# Nanobody substitutions against a PilZ domain-containing protein

The target is a PilZ domain-containing protein from Alphaproteobacteria, or possibly one domain of it. Its site combines a largely hydrophobic helical face, exposed strands and neighboring loops.

Target sequence: MGMFDFLKVDVVEKVKVPKYTAHLNIDGKELTVADLGVNSVTVAGAKLKVGQSVSFDLALKDPKQSLKLKGAGTVAAVDKKKGTRINFTSLPEDSKKAVALFLARLAITR

Starting nanobody: QLQLVESGGGLVQPGGSLRLSCEASGSISSFDFRAWYRQAPGKQRELVAWIASFGVINYADSVKGRFTISRDNAKNTVYLQMNSLRPEDTAIYYCAAFKFGFREAVWHWGKGTPVTVSS

Modelled complex:
């Protein structure tokens, strides 16, 4: 799967992201990450309620880079199939930048 | 379906300025990033700048201090202000938007707007 030719018309392109690991810890319990964006994380197996505030540790790692940070968020949705989505609410600006750079390097280097 | 439409390209003399616009139309979806890329004839596409959904910005080294990315969320539009233009900035400029997933990123690309910097 190569990069599309930019001399062509509009394209919706799906690109596989290189594998990375993501760990979210709340109250000493490590949770399985099901999805991650620049402003939110989704985890499986959490016993949390919509509107609940949480503090967390987030660790991201791939062969070229790693990131560990602390933050807070609010539970935005709970779904048995899709998991629990937590929106970040108290993430220092440097930490927001670090997450954005981590994800951008994975997508943009392709 | 999301569509991106670039505008504002053209012919300009070295040292001049241009402002590119990229309006997103179609269904509203959350993007993690909006970006500008460019491709000169015979060269590979290169990143110019990106802006994350919460406002973090990054530039390629070759344009730092001369180009500024910005956005107007009410108009679903991003801009690229290009100052102190040089002949090596000549390229087709593409805007892009993408949503990052755990294993897959989905890119949306515009058609491009040509920029020529020449005497």
């Amino acid at each position: 799967m190569g990069m599309f030719d930019f001399l062509k018309v509009d394209v919706v392109e799906k690109v596989k992201v290189p594998k990375y690991t993501a760990h979210l810890n709340i109250d000493g319990k490590e949770l399985t990450v099901a999805d991650l964006g620049v402003n939110s994380v989704t985890v499986a197996g959490a016993k949390l309620k919509v509107g609940q505030s949480v503090s967390f540790d987030l660790a991201l790692k791939d062969p070229k880079q790693s990131l560990k940070l602390k933050g807070a968020g609010t539970v935005a949705a709970v779904d048995k199939k899709k998991g629990t989505r937590i929106n970040f609410t108290s993430l220092p600006e440097d930490s927001k930048k670090a997450v954005a750079l981590f994800l951008a390097r994975l997508a943009i280097t392709r | 379906q999301l569509q991106l439409v670039e505008s504002g390209g053209g012919l300009v003399q070295p040292g001049g300025s241009l402002r590119l616009s990229c309006e997103a139309s179609g269904s509203i979806s959350s993007f993690d990033f909006r970006a500008w890329y460019r491709q000169a004839p015979g060269k590979q596409r290169e990143l110019v700048a990106w802006i994350a959904s919460f406002g973090v910005i990054n530039y390629a080294d070759s344009v730092k201090g001369r180009f500024t990315i910005s956005r107007d969320n009410a108009k679903n539009t991003v801009y690229l202000q290009m100052n102190s233009l040089r002949p090596e900035d000549t390229a087709i400029y593409y805007c892009a938007a993408f949503k990052f997933g755990f294993r897959e990123a989905v890119w949306h690309w515009g058609k491009g707007t040509p920029v020529t910097v020449s005497s």

All structures here are predicted, and every binding outcome is computed from them rather than measured. Numbering is sequential along each chain and follows no antibody scheme.

Initially, the binder's CDR1 and CDR2 loops meet the target's Val38 loop and the helix around Ala100, while CDR3 pairs with the target backbone from Glu13 to Val17.

## Phe54Thr

Does Phe54Thr do anything to binding at all? Yes, it greatly strengthens predicted binding.

In CDR2, phenylalanine lies against target Val38, Asn39 and Lys96, whereas threonine keeps only Val38. Elsewhere, binder Phe33 reaches target Ile108 and binder Tyr37 hydrogen-bonds to that residue's backbone, though CDR3 loses some packing. A smaller side chain may let the binder settle better. This mutant becomes the running best.

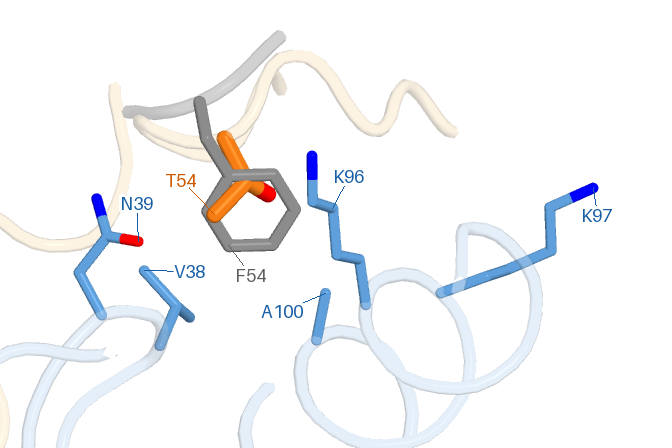
Phe54Thr beside target Val38, Asn39 and Lys96, with the old side chain gray, the new one orange and target residues blue. Only one of the repeated predictions is pictured each time, with dashes for its possible hydrogen bonds; the discussion ignores those that don't recur across predictions.

## Arg34Met and Trp107Phe

Is this pair an upgrade over the running best? No, it is predicted to be a sideways move.

Neither side chain at CDR1 position 34 holds a steady target contact. In CDR3, Phe107 retains tryptophan's backbone bond to target Glu13 and its packing against Val15, but stops packing against Glu13. The smaller ring appears tolerated, though neither substitution is kept.

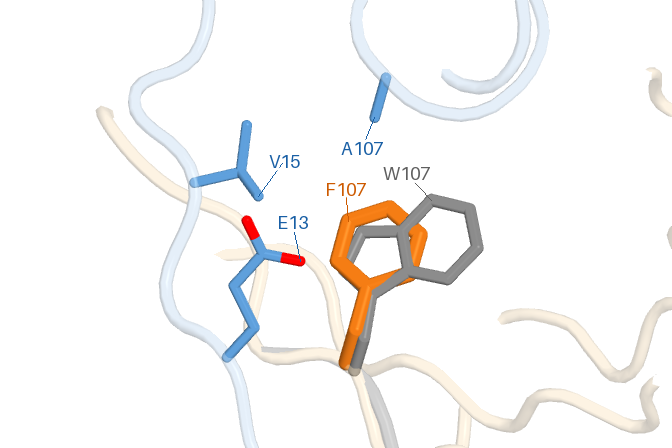
Trp107Phe near target Glu13, Val15 and Ala107.

## Phe102Leu

Does Phe102Leu make the nanobody a weaker binder? No, modelled binding is essentially unchanged.

This CDR3 residue trades contact with target Ala34 for contact with Tyr20 and a hydrogen bond from its backbone to target Asp35. The exchange seems even, and the running best stands.

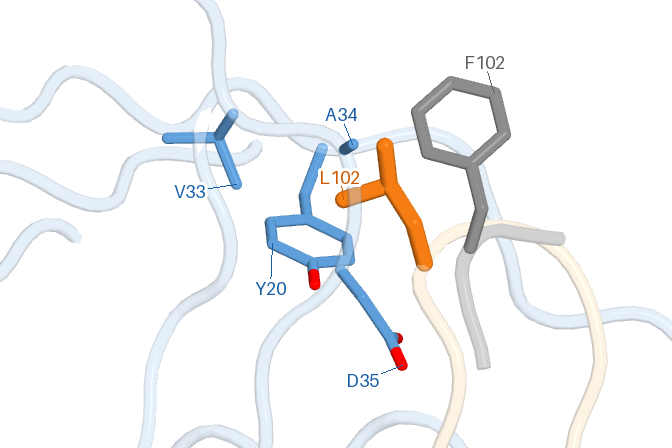
Phe102Leu with target Tyr20, Ala34 and Asp35.

## Asp32Ser

Does the nanobody bind better with Asp32Ser? No, it is predicted to bind worse.

In CDR1, aspartate rests against target Gly37 and Val38 and hydrogen-bonds to the Val38 backbone. Serine still touches Val38 but loses the bond, probably because it is too short. Binder Trp107 also slips off target Val15. Aspartate stays.

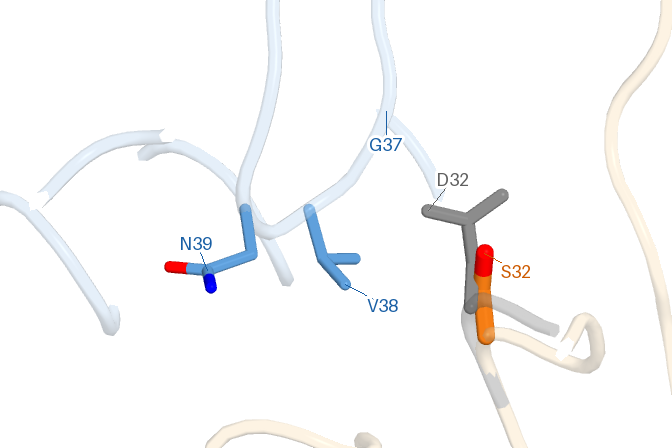
Asp32Ser beside target Gly37, Val38 and Asn39.

## Trp50Phe

Does Trp50Phe make this a better binder? No, the prediction is for a far worse one.

The CDR2 tryptophan spans target Ala100, Leu101, Ala104 and Ile108. Phenylalanine falls short of Ile108 while keeping the rest, suggesting that this hydrophobic face needs the broader ring system. Tryptophan is retained.

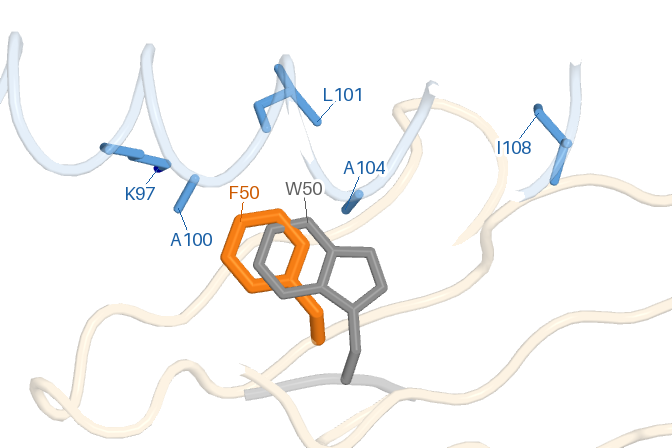
Trp50Phe with target Ala100, Leu101, Ala104 and Ile108.

## Asp32Tyr

Which binds more tightly, the Asp32Tyr mutant or the running best? The running best does, by a wide computed margin.

Tyrosine preserves packing against target Gly37 and Val38 but, like serine, lacks the bond to the backbone. Binder Phe33, Tyr37 and Trp50 all lose hold of target Ile108, so the bulky ring may displace the surrounding interface. The mutant is dropped.

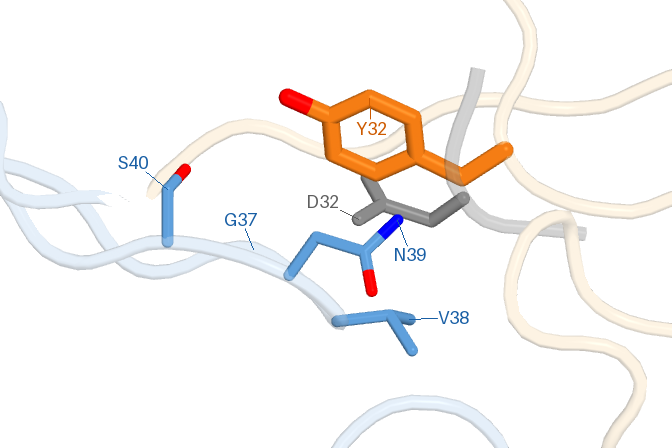
Asp32Tyr near target Gly37, Val38 and Asn39.

## Gly101Asn and Phe102Ile

Do these substitutions do anything to binding? Not really, they are predicted to be neutral together.

Binder position 101 only grazes target Asp35, before and after. At 102, isoleucine gives up target Ala34 while its backbone bonds to Asp35. This part of CDR3 seems permissive, and the running best is unchanged.

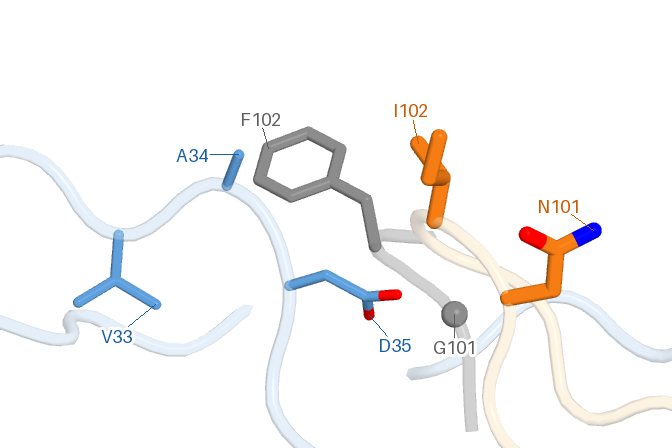
Gly101Asn and Phe102Ile beside target Val33, Ala34 and Asp35.

## Thr54Tyr and Gly101Ser

Is this mutant an upgrade for binding? No, it is a predicted downgrade.

Tyrosine extends beyond target Val38 to Asn39 and Lys96, even bonding to the Lys96 backbone, while binder Ser101 remains marginal. However, binder Tyr37 loses its bond to target Ile108. The resemblance to the original Phe54 suggests that a large ring fits poorly here, although the substitutions are not tested separately. Neither is kept.

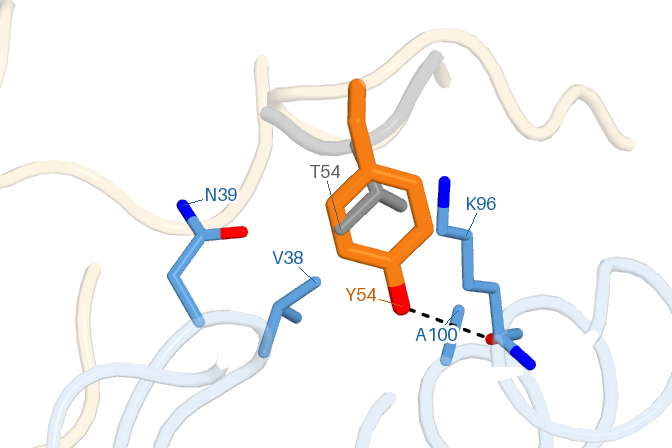
Thr54Tyr with target Val38, Asn39 and Lys96.

## Ala105Val

Does Ala105Val weaken the binder? No, computed binding stays about the same.

Valine maintains the CDR3 backbone bond to target Val15 and adds packing against Ala107. Losses elsewhere, at target Gly37 and Ile108, may cancel that gain. Alanine remains.

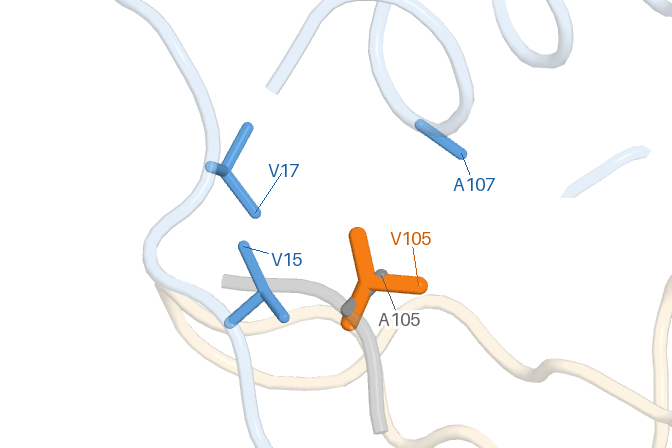
Ala105Val near target Val15, Val17 and Ala107.

## Ser53Thr

Does the nanobody bind better with Ser53Thr? No, it is expected to bind about equally well.

The CDR2 serine hydrogen-bonds to target Asn39, whereas threonine merely brushes Val38. Binder Phe100 and Phe102 gain packing against target Tyr20, so the lost bond may be either minor or compensated. Serine stays.

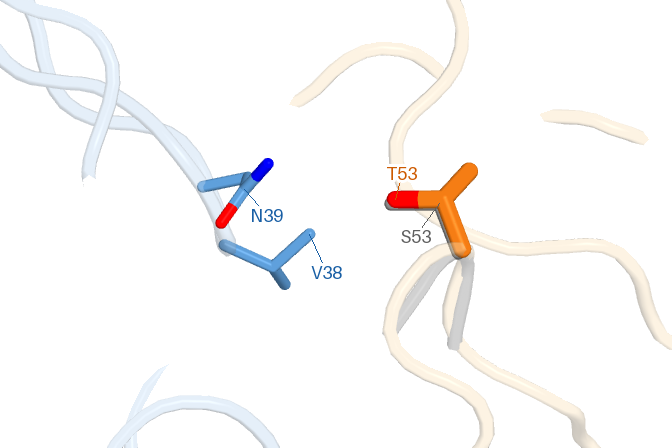
Ser53Thr beside target Val38 and Asn39.

## Trp50Val

Does Trp50Val make a better binder? No, it makes a much worse one in the model.

Of the hydrophobic patch that tryptophan covers, valine only skims target Ala104. Binder Asp32 also loses its bond to target Val38. A new contact between binder Asn58 and target Leu101 apparently cannot replace the large ring, and the substitution is discarded.

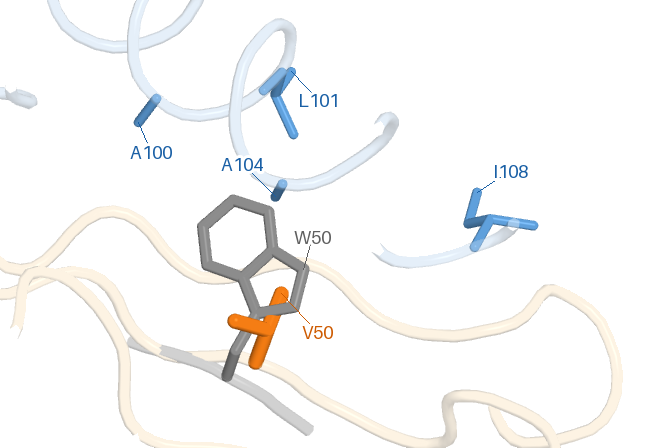
Trp50Val with target Ala100, Leu101, Ala104 and Ile108.

## His108Thr

Which binds more tightly, the His108Thr mutant or the running best? Neither, as their predictions look equivalent.

At the end of CDR3, histidine leans on target Val12, while threonine makes only glancing contact with Val11 and Val12. That packing probably contributes little. The running best carries on.

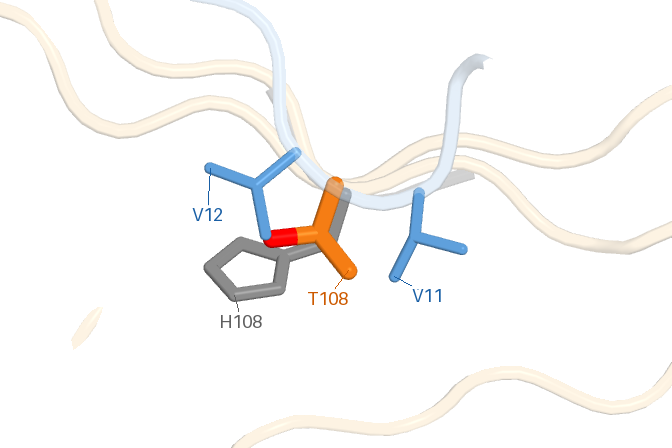
His108Thr near target Val11 and Val12.

## Arg103Gly and Trp107Phe

Does this pair affect binding at all? Yes, it strengthens modelled binding.

Glycine keeps the CDR3 backbone bond to target Val17 while removing a positive charge near target Lys19. Binder Phe107 keeps its backbone bond to target Glu13, and its ring now meets target Val15 and Ala107. Relief of repulsion is plausible, since the earlier pair containing Trp107Phe is neutral, but no mutant isolates either substitution. Both enter the running best.

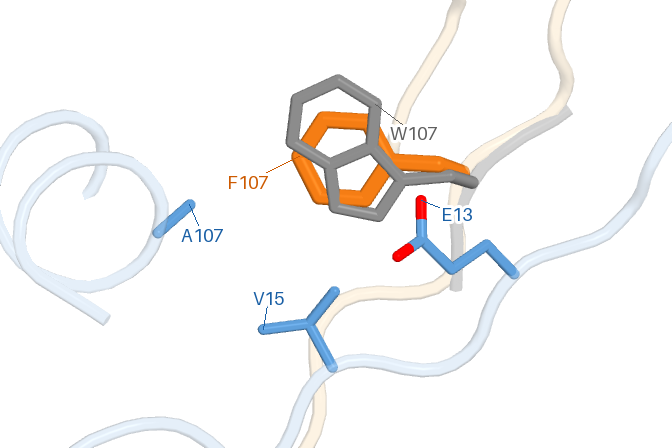
Trp107Phe with target Glu13, Val15 and Ala107.

## Val56Asn and Gly103Ala

Is this combination an upgrade over the running best? No, it is computed to be a downgrade.

In CDR2, valine contacts target Lys96, Lys97 and Ala100, and the more polar asparagine loses Lys96. Binder Ala103 keeps its backbone bond and touches target Lys19, but neighboring binder Phe102 lets go of target Asp35. Either substitution could be responsible, and neither is carried forward.

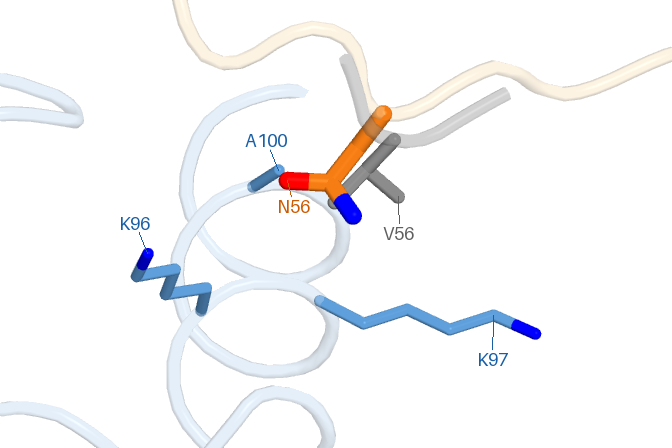
Val56Asn beside target Lys96, Lys97 and Ala100.

## Phe98Ile

Does Phe98Ile make the nanobody a weaker binder? No, it is predicted to make a stronger one.

This CDR3 position shifts its packing from target Ala107 to Ile108, which binder Phe33 and Phe100 now also reach. The compact, branched side chain may allow a closer hydrophobic cluster. Ile98 joins the running best.

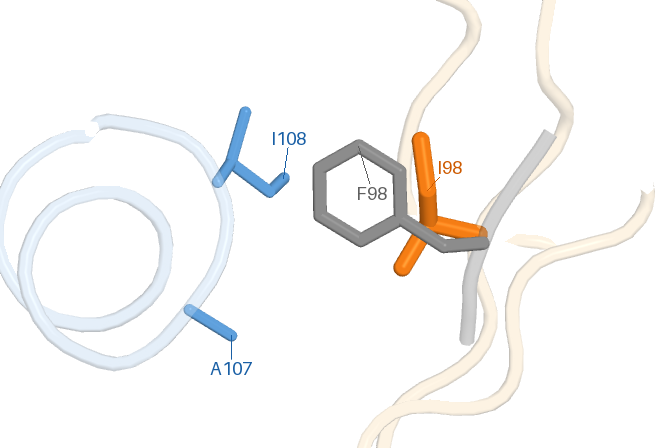
Phe98Ile near target Ala107 and Ile108.

## Gly101Lys

Does the nanobody bind better with Gly101Lys? No, predicted binding is about the same.

Lysine could in principle form a salt bridge with target Asp35, but like glycine it hardly reaches that residue. Binder Phe102 gains contact with target Ala34 without evident benefit. Glycine stays.

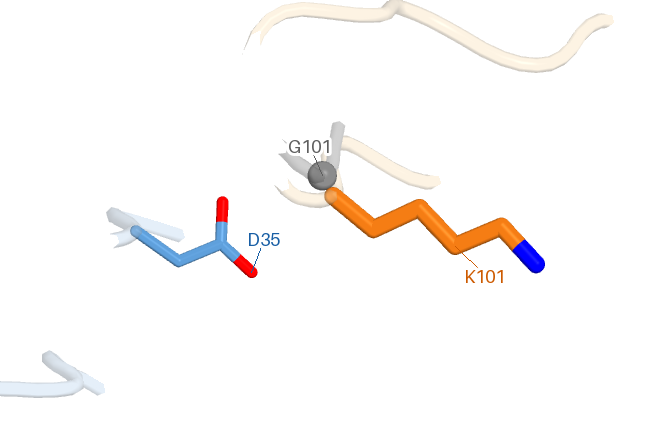
Gly101Lys beside target Asp35.

## The final design

The overall best carries Phe54Thr, Phe98Ile, Arg103Gly and Trp107Phe, and is predicted to bind far better than the starting nanobody.

Final sequence: QLQLVESGGGLVQPGGSLRLSCEASGSISSFDFRAWYRQAPGKQRELVAWIASTGVINYADSVKGRFTISRDNAKNTVYLQMNSLRPEDTAIYYCAAIKFGFGEAVFHWGKGTPVTVSS

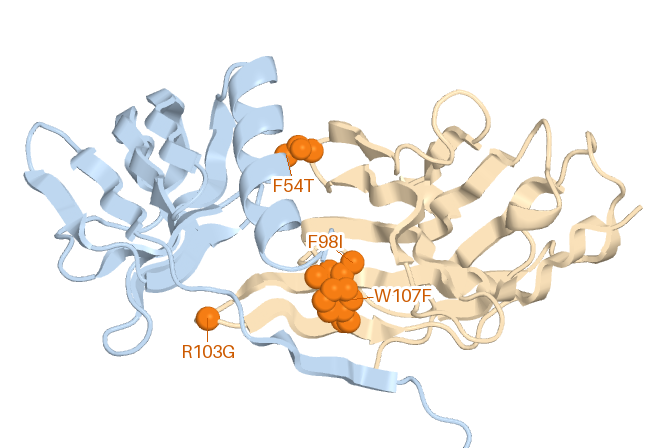
The final complex, with the target pale blue, the binder pale orange and side chains that differ from the start as orange spheres.

## What this target wants from a binder

The predictions favor hydrophobic coverage of the target from Ala100 to Ile108. On the binder, that means a broad tryptophan at 50 and a compact isoleucine at 98, alongside Phe33, Phe100 and probably Val56. At the target's Val38 loop, they favor a hydrogen-bonding aspartate at binder position 32 and a small residue such as threonine at 54.

Binder positions 103, 105, 107 and 109 pair with the target through their backbones, and glycine at 103 with phenylalanine at 107 is the preferred combination. Binder positions 53, 101, 102, 105 and 108 appear to allow some variation.

The predictions argue against shrinking binder Trp50 or giving up the Asp32 hydrogen bond. They also disfavor a bulky aromatic at binder position 54 and, less certainly, a positive charge facing target Lys19.